Engineer: The target is small ribosomal subunit protein bS6 from Alphaproteobacteria: MSKYESVYIARQDFSTAQVEALNEKLNETLVGLGATVAKTEYWGLRSLTYRVKKNRKGHYTLFQIDADKDAIAEYERQMRFNEDVLRQMTVKVDAFEEEQSAILRNRDERGSRGPRRSGPRQ

The starting nanobody is: QLQLVESGGGLVQAGGSLRLSCTASGSSDAMGWFRQGPGKEREFVASIFLKKGTTYYADSVKGRFTISRDNAKNTLYLQMNSLKSEDTAVYYCAAYKKTGTRYSERHWGKGTRVTVSS

In silico complex, binder last:
Amino acid sequence: MSKYESVYIARQDFSTAQVEALNEKLNETLVGLGATVAKTEYWGLRSLTYRVKKNRKGHYTLFQIDADKDAIAEYERQMRFNEDVLRQMTVKVDAFEEEQSAILRNRDERGSRGPRRSGPRQ
Amino acid sequence: QLQLVESGGGLVQAGGSLRLSCTASGSSDAMGWFRQGPGKEREFVASIFLKKGTTYYADSVKGRFTISRDNAKNTLYLQMNSLKSEDTAVYYCAAYKKTGTRYSERHWGKGTRVTVSS
Repeated sequence: MSKYESVYIARQDFSTAQVEALNEKLNETLVGLGATVAKTEYWGLRSLTYRVKKNRKGHYTLFQIDADKDAIAEYERQMRFNEDVLRQMTVKVDAFEEEQSAILRNRDERGSRGPRRSGPRQ
Repeated sequence: QLQLVESGGGLVQAGGSLRLSCTASGSSDAMGWFRQGPGKEREFVASIFLKKGTTYYADSVKGRFTISRDNAKNTLYLQMNSLKSEDTAVYYCAAYKKTGTRYSERHWGKGTRVTVSS
């Protein structure tokens, strides 16, 4: 078993609820391949560097995965053929970052519009 | 704490069959089998999602092994057919609990030994 961080990008036209459903399905796929998902972190709807399948934005999600290499290889294969996934990148890491990712940290814990994030700014 | 007890291991000739059982002390959302051969790391064998009934298999066992569940007995099975010497391992039952959208909690049994002789 090794540790991996995987970022994937879902179609722009998904709602947050549809992204949550896709994340649940992907978690099931990973568990079915013998993996464990230690963290799922939604990064929001963000601009792409260039268009992917006529999308200018996409929903970014991080997974922190404990798996063997065969499980990761099959997961990546399935992601390539998933029409709801614009892109994914999975890298092996030595350890998971336990703190909330810097992309989500918000040092202002009050008065912000929309959902609030807590934790120190990086 | 969820407890898992495996049984049904033993010595069997190559080409033979064996059925493993795993009885769970409580509920879970998915269950599976892993194995650890001599000098190897623990590897995935098969899994089943208990509500949907969806199953997954490692390529090395597809067509030979069948995972199933008896919900009334809270018991997981692994039917192993056409056994090969490379199937020799300690077989571990695993159970998974869902937290939100993630299967983050995994529990292990103590294992049952399977030896496949030539």

How does it sit, numbering each chain sequentially rather than by an antibody scheme?

Analyst: It covers a target helix and the adjoining loop and strand. Binder Phe34, Phe44, Phe49 and Tyr96 gather around target Val31 to Gly34, while binder Lys52 and Lys98 form salt bridges with target Glu28 and Glu24. All structures and outcomes here are computed predictions, not measurements.

Engineer: What does S104D do? Binder Ser104 only grazes target Val37.

Analyst: It is predicted to be harmless, and the start remains our reference, the best design so far. The aspartate finds no lasting contact, so probably little is at stake in this pose.

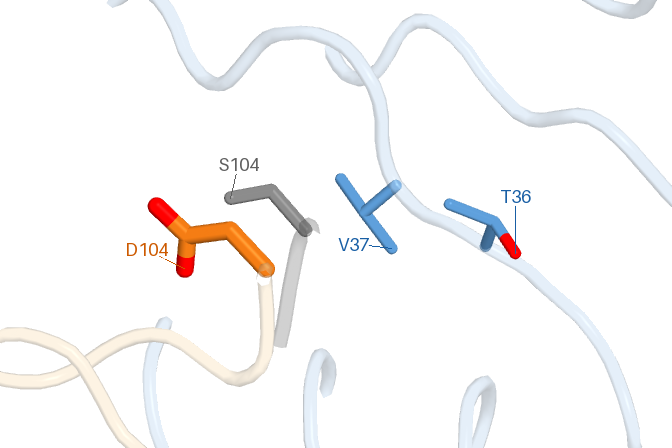
S104D near target Thr36 and Val37, with the old side chain gray, the new one orange and target residues blue. Dashes in these pictures mark polar contacts in a single prediction; the text goes by what most predictions agree on, which may be fewer bonds.

Engineer: And D29Y, where binder Asp29 has no stable partner?

Analyst: It ranks better and becomes the reference. Tyr29 only brushes target Asn27 and Val31, and some contacts elsewhere disappear, so the contacts don't explain the gain.

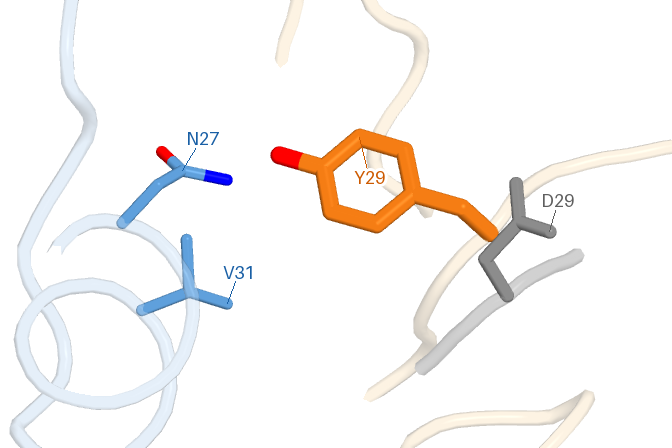
D29Y beside target Asn27 and Val31.

Engineer: Binder Arg102 holds nothing steadily in this reference. What about R102Y?

Analyst: The variant ranks about level, so arginine stays. Tyr102 lies against target Glu20, Asn23, Glu24 and Thr40, with a backbone hydrogen bond to Asn27, yet these bring no evident benefit.

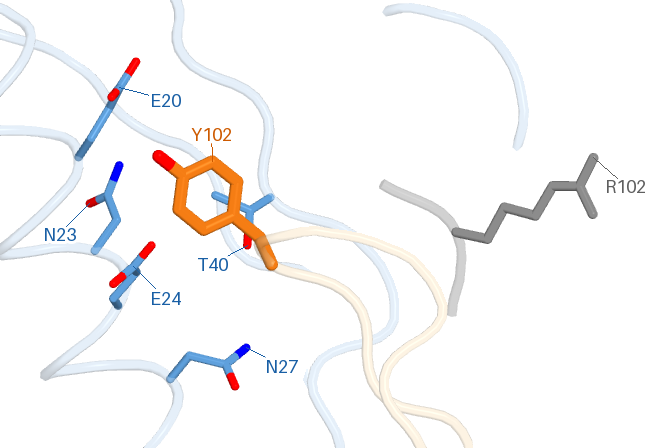
R102Y by target Glu20, Asn23, Glu24 and Thr40, with the old binder overlaid on the new pose.

Engineer: Binder Tyr103 now rests on target Ala38. How does Y103E fare?

Analyst: It comes out ahead in the prediction and is kept. Glu103 contacts target Ala38 and Lys39 and hydrogen-bonds to the Thr40 backbone, which may anchor the binder loop to the strand. Binder Ser47 also regains a bond to target Gly32.

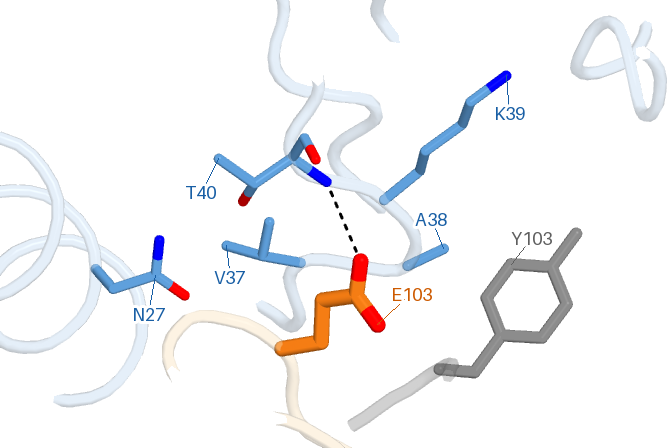
Y103E along target Ala38 to Thr40, with the old binder overlaid on the new pose.

Engineer: And S104Y? Binder Ser104 now hydrogen-bonds to the target's Val37 backbone through both backbone and side chain.

Analyst: That is a predicted loss. Tyr104 keeps the backbone pairing and touches target Asn27 and Val31, but loses the side-chain bond. Its hydroxyl probably sits too far out to replace serine's.

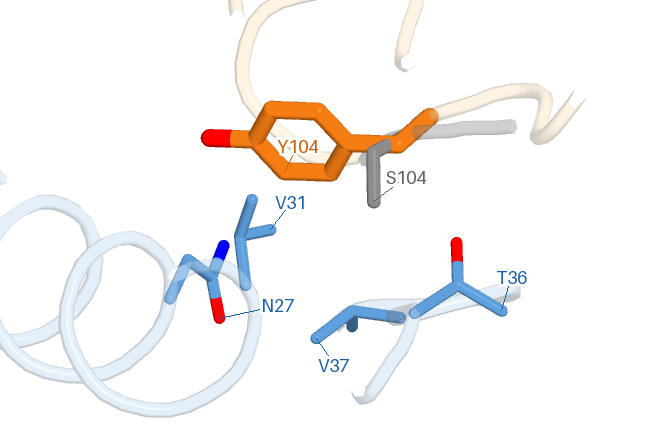
S104Y among target Asn27, Val31 and Val37.

Engineer: What of R102T? Binder Arg102 now meets target Asn23, Glu24 and Thr40, with backbone bonds to Asn27 and Thr40.

Analyst: It is predicted to bind better and carries forward. Thr102 keeps that packing and trades the backbone bond to target Asn27 for a side-chain bond to Thr40. A short hydroxyl side chain seems well placed here.

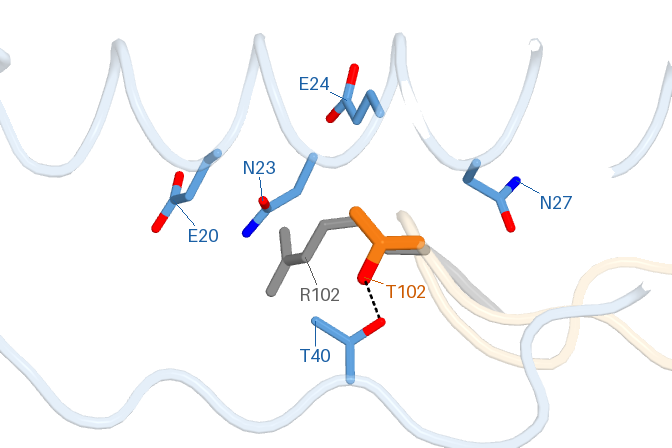
R102T near target Asn23, Glu24 and Thr40.

Engineer: How about Y96V+S104I? Binder Tyr96 covers target Val31, Gly34 and Thr36 and bonds to the Gly34 backbone, while binder Ser104 holds target Val37.

Analyst: The pair ranks worse. Val96 reaches only target Val31, and Ile104 touches target Val31 and Thr36 without either Val37 bond. Lost hydrogen bonds may be responsible, but neither mutation is isolated.

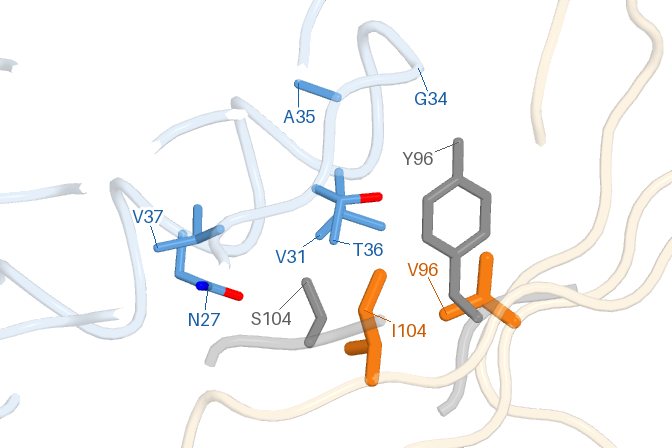
Y96V+S104I around target Val31, Gly34, Thr36 and Val37.

Engineer: And S47T+Y56H? Binder Ser47 bonds to the backbone of target Gly32, which binder Tyr56 leans on.

Analyst: The ranking hardly moves, and the reference stands. Both replacements keep those contacts, plausibly because a hydroxyl and a flat ring are preserved.

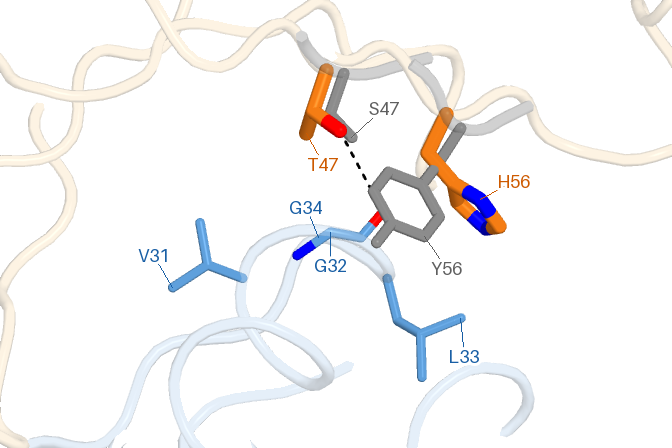
S47T+Y56H beside target Val31 to Gly34.

Engineer: Binder Ala30 just skims target Val31. What happens with A30D?

Analyst: It is predicted to be harmful. Asp30 also skims target Val31, but binder Tyr29 stops packing there. A charge may be unwelcome beside this hydrophobic spot.

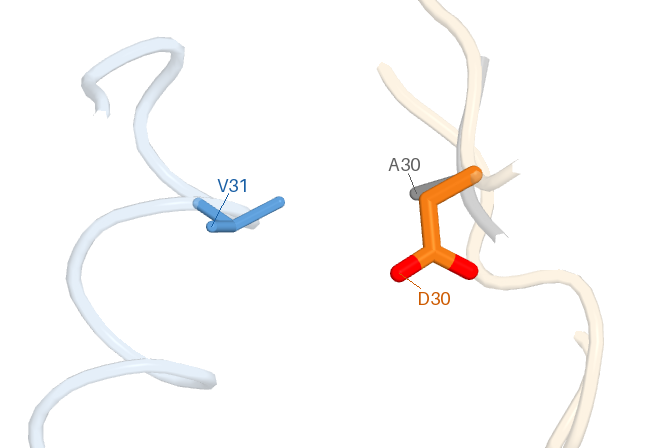
A30D next to target Val31.

Engineer: What about F49I+S104T? Binder Phe49 spans target Glu28, Val31 and Gly32, and binder Ser104 bonds to target Val37.

Analyst: Together they give a predicted gain, and both enter the reference. Ile49 contacts only target Glu28, while Thr104 keeps serine's bonds and adds packing against target Val31. Threonine's extra methyl may help, though the credit cannot be divided.

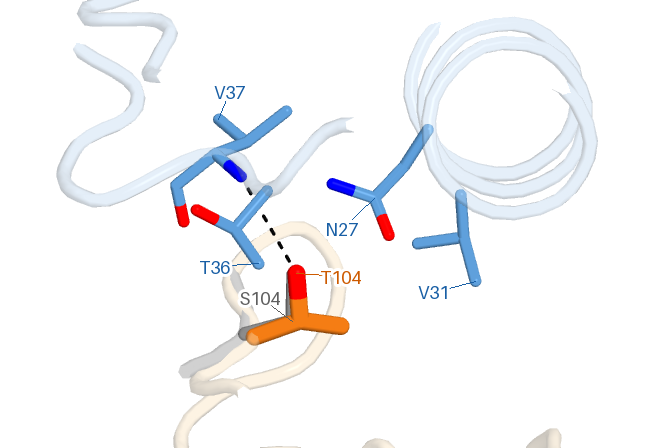
S104T with target Val31 and Val37.

Engineer: Binder Thr101 sits against target Glu24. Does T101Q matter?

Analyst: It is neutral in the prediction and isn't adopted. Gln101 keeps the contact and adds a hydrogen bond to target Glu24, perhaps merely replacing one with water.

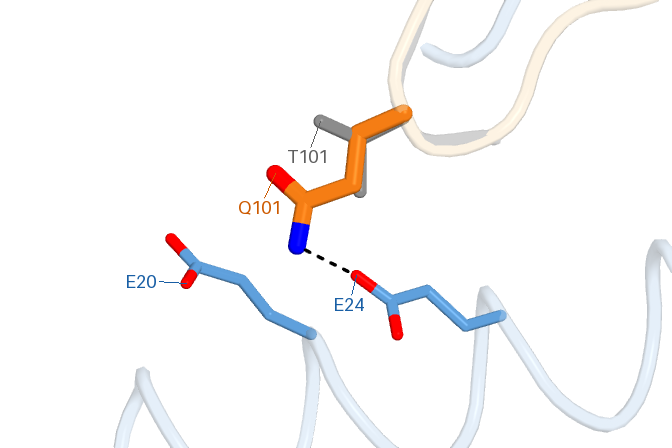
T101Q near target Glu20 and Glu24.

Engineer: And T104L, given binder Thr104's packing against target Val31 and bonds to Val37?

Analyst: It comes out behind in the prediction. Leu104 touches target Asn27 instead of Val31 and keeps only the backbone pairing with Val37. This again suggests that the pose favors a small hydroxyl side chain.

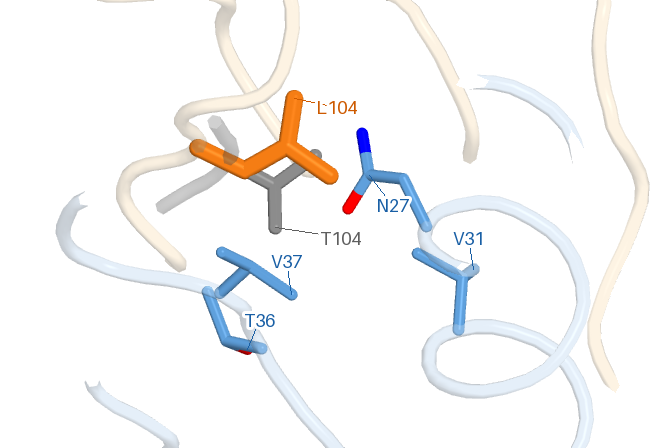
T104L among target Asn27, Val31 and Val37.

Engineer: What does R106N do? Binder Arg106 bonds to the target's Gly34 backbone, lies on Thr36 and forms a salt bridge with Asp66.

Analyst: It ranks far worse. Asn106 touches target Thr36 and Ala38 but loses both polar links, presumably lacking the reach and positive charge.

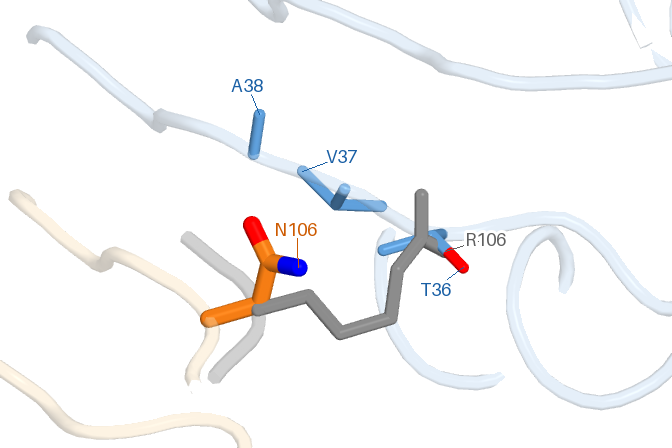
R106N by target Thr36 to Ala38, with the old binder overlaid on the new pose.

Engineer: How about E103D? Binder Glu103 contacts target Ala38 and Lys39 and bonds to the Thr40 backbone.

Analyst: The variant is predicted to bind worse. Asp103 bonds to target Thr40 but gives up the packing and the link to its backbone. With charge unchanged, length probably matters.

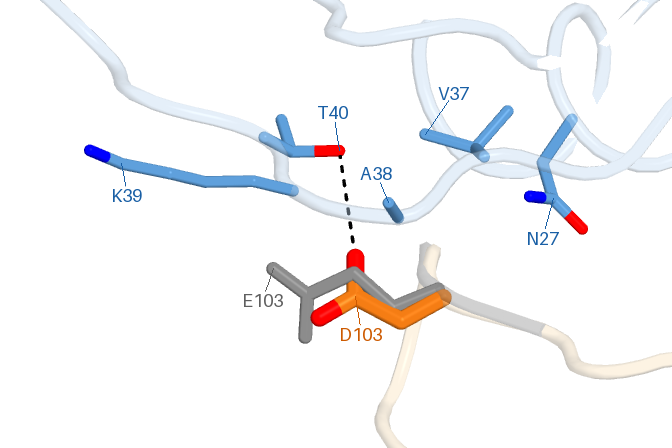
E103D along target Ala38 to Thr40.

Engineer: And Y96D, where binder Tyr96 covers target Val31, Gly34 and Thr36 and bonds to Gly34?

Analyst: It is predicted to be harmless, though tyrosine stays. Asp96 retains only target Val31, so the other contacts look dispensable. That hints, without proof, that S104I drives the loss in Y96V+S104I.

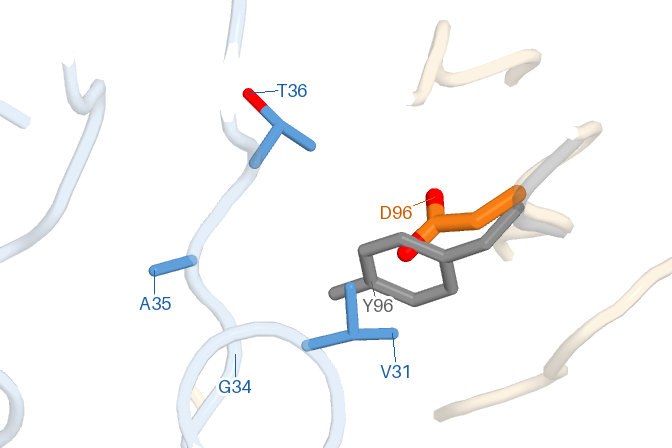
Y96D near target Val31, Gly34 and Thr36.

Engineer: What of E103N+R106A? Binder Glu103 engages target Ala38 to Thr40, and binder Arg106 engages target Gly34, Thr36 and Asp66.

Analyst: The predicted loss is large. Asn103 bonds instead to the target's Tyr42 backbone, and Ala106 pairs backbones with target Ala38. The loop may slip along the strand once both anchors go.

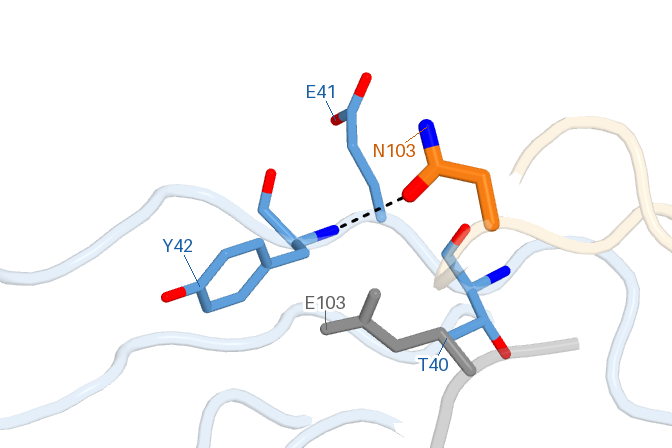
E103N by target Thr40 to Tyr42, with the old binder overlaid on the new pose.

Engineer: And R106T, replacing that same arginine at target Gly34, Thr36 and Asp66?

Analyst: It falls far behind in the prediction. The pose shifts, and Thr106 touches target Thr36 and Ala38, bonding to the Val37 and Ala38 backbones. These apparently cannot replace arginine's links.

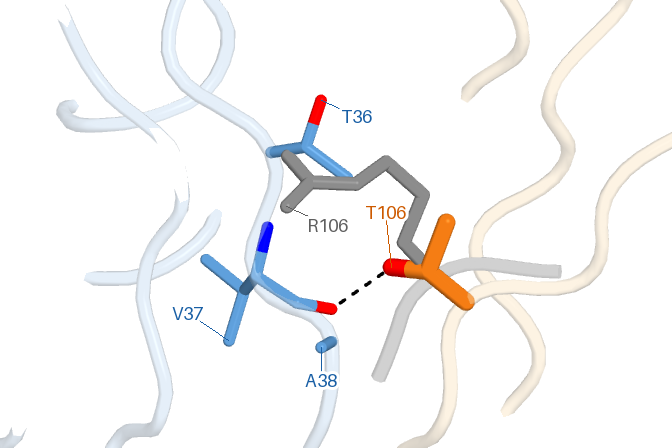
R106T by target Thr36 to Ala38, with the old binder overlaid on the new pose.

Engineer: How does Y29R+R106L fare? Binder Tyr29 rests on target Glu28 and Val31, and binder Arg106 holds target Gly34, Thr36 and Asp66.

Analyst: It is predicted to bind far worse. Arg29 hydrogen-bonds to target Asn27, while Leu106 scarcely reaches target Thr36. The loss fits the other Arg106 replacements, although Y29R may contribute.

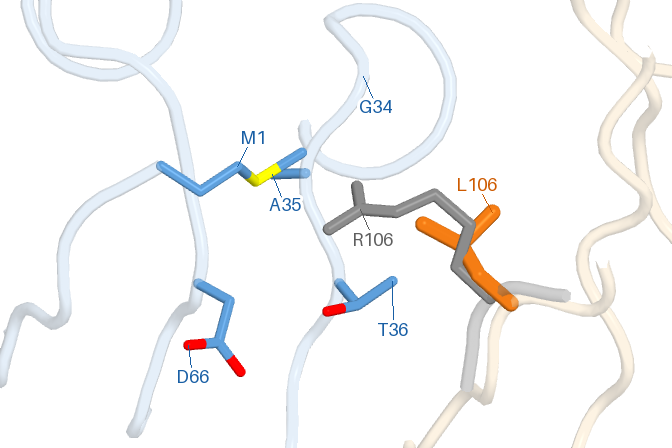
R106L near target Gly34, Thr36 and Asp66.

Engineer: Which design is best overall?

Analyst: D29Y+F49I+R102T+Y103E+S104T ranks far better than the start, with a confidently predicted interface: QLQLVESGGGLVQAGGSLRLSCTASGSSYAMGWFRQGPGKEREFVASIILKKGTTYYADSVKGRFTISRDNAKNTLYLQMNSLKSEDTAVYYCAAYKKTGTTETERHWGKGTRVTVSS

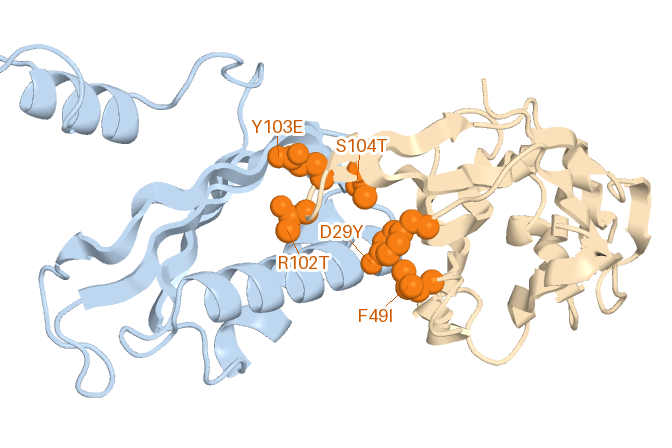
The final complex, with the target pale blue, the binder pale orange and mutated side chains as orange spheres.

Engineer: What does this target want from a binder?

Analyst: The predictions favor a binder loop hydrogen-bonded along the target's strand. That means threonine at binder position 102 and glutamate at 103 for target Thr40, and a small hydroxyl side chain at 104 for target Val37. Above all, they favor arginine at 106, reaching target Gly34 and Asp66.

Around the target's helix and loop, binder Tyr29, Phe34, Phe44 and Ile49 supply packing, and binder Lys52 pairs with target Glu28, though of these only Tyr29's benefit is isolated. Binder positions 47, 56, 96 and 101 tolerate some change. The predictions argue against replacing binder Arg106, shortening Glu103, or placing bulky side chains at 104 or aspartate at 30.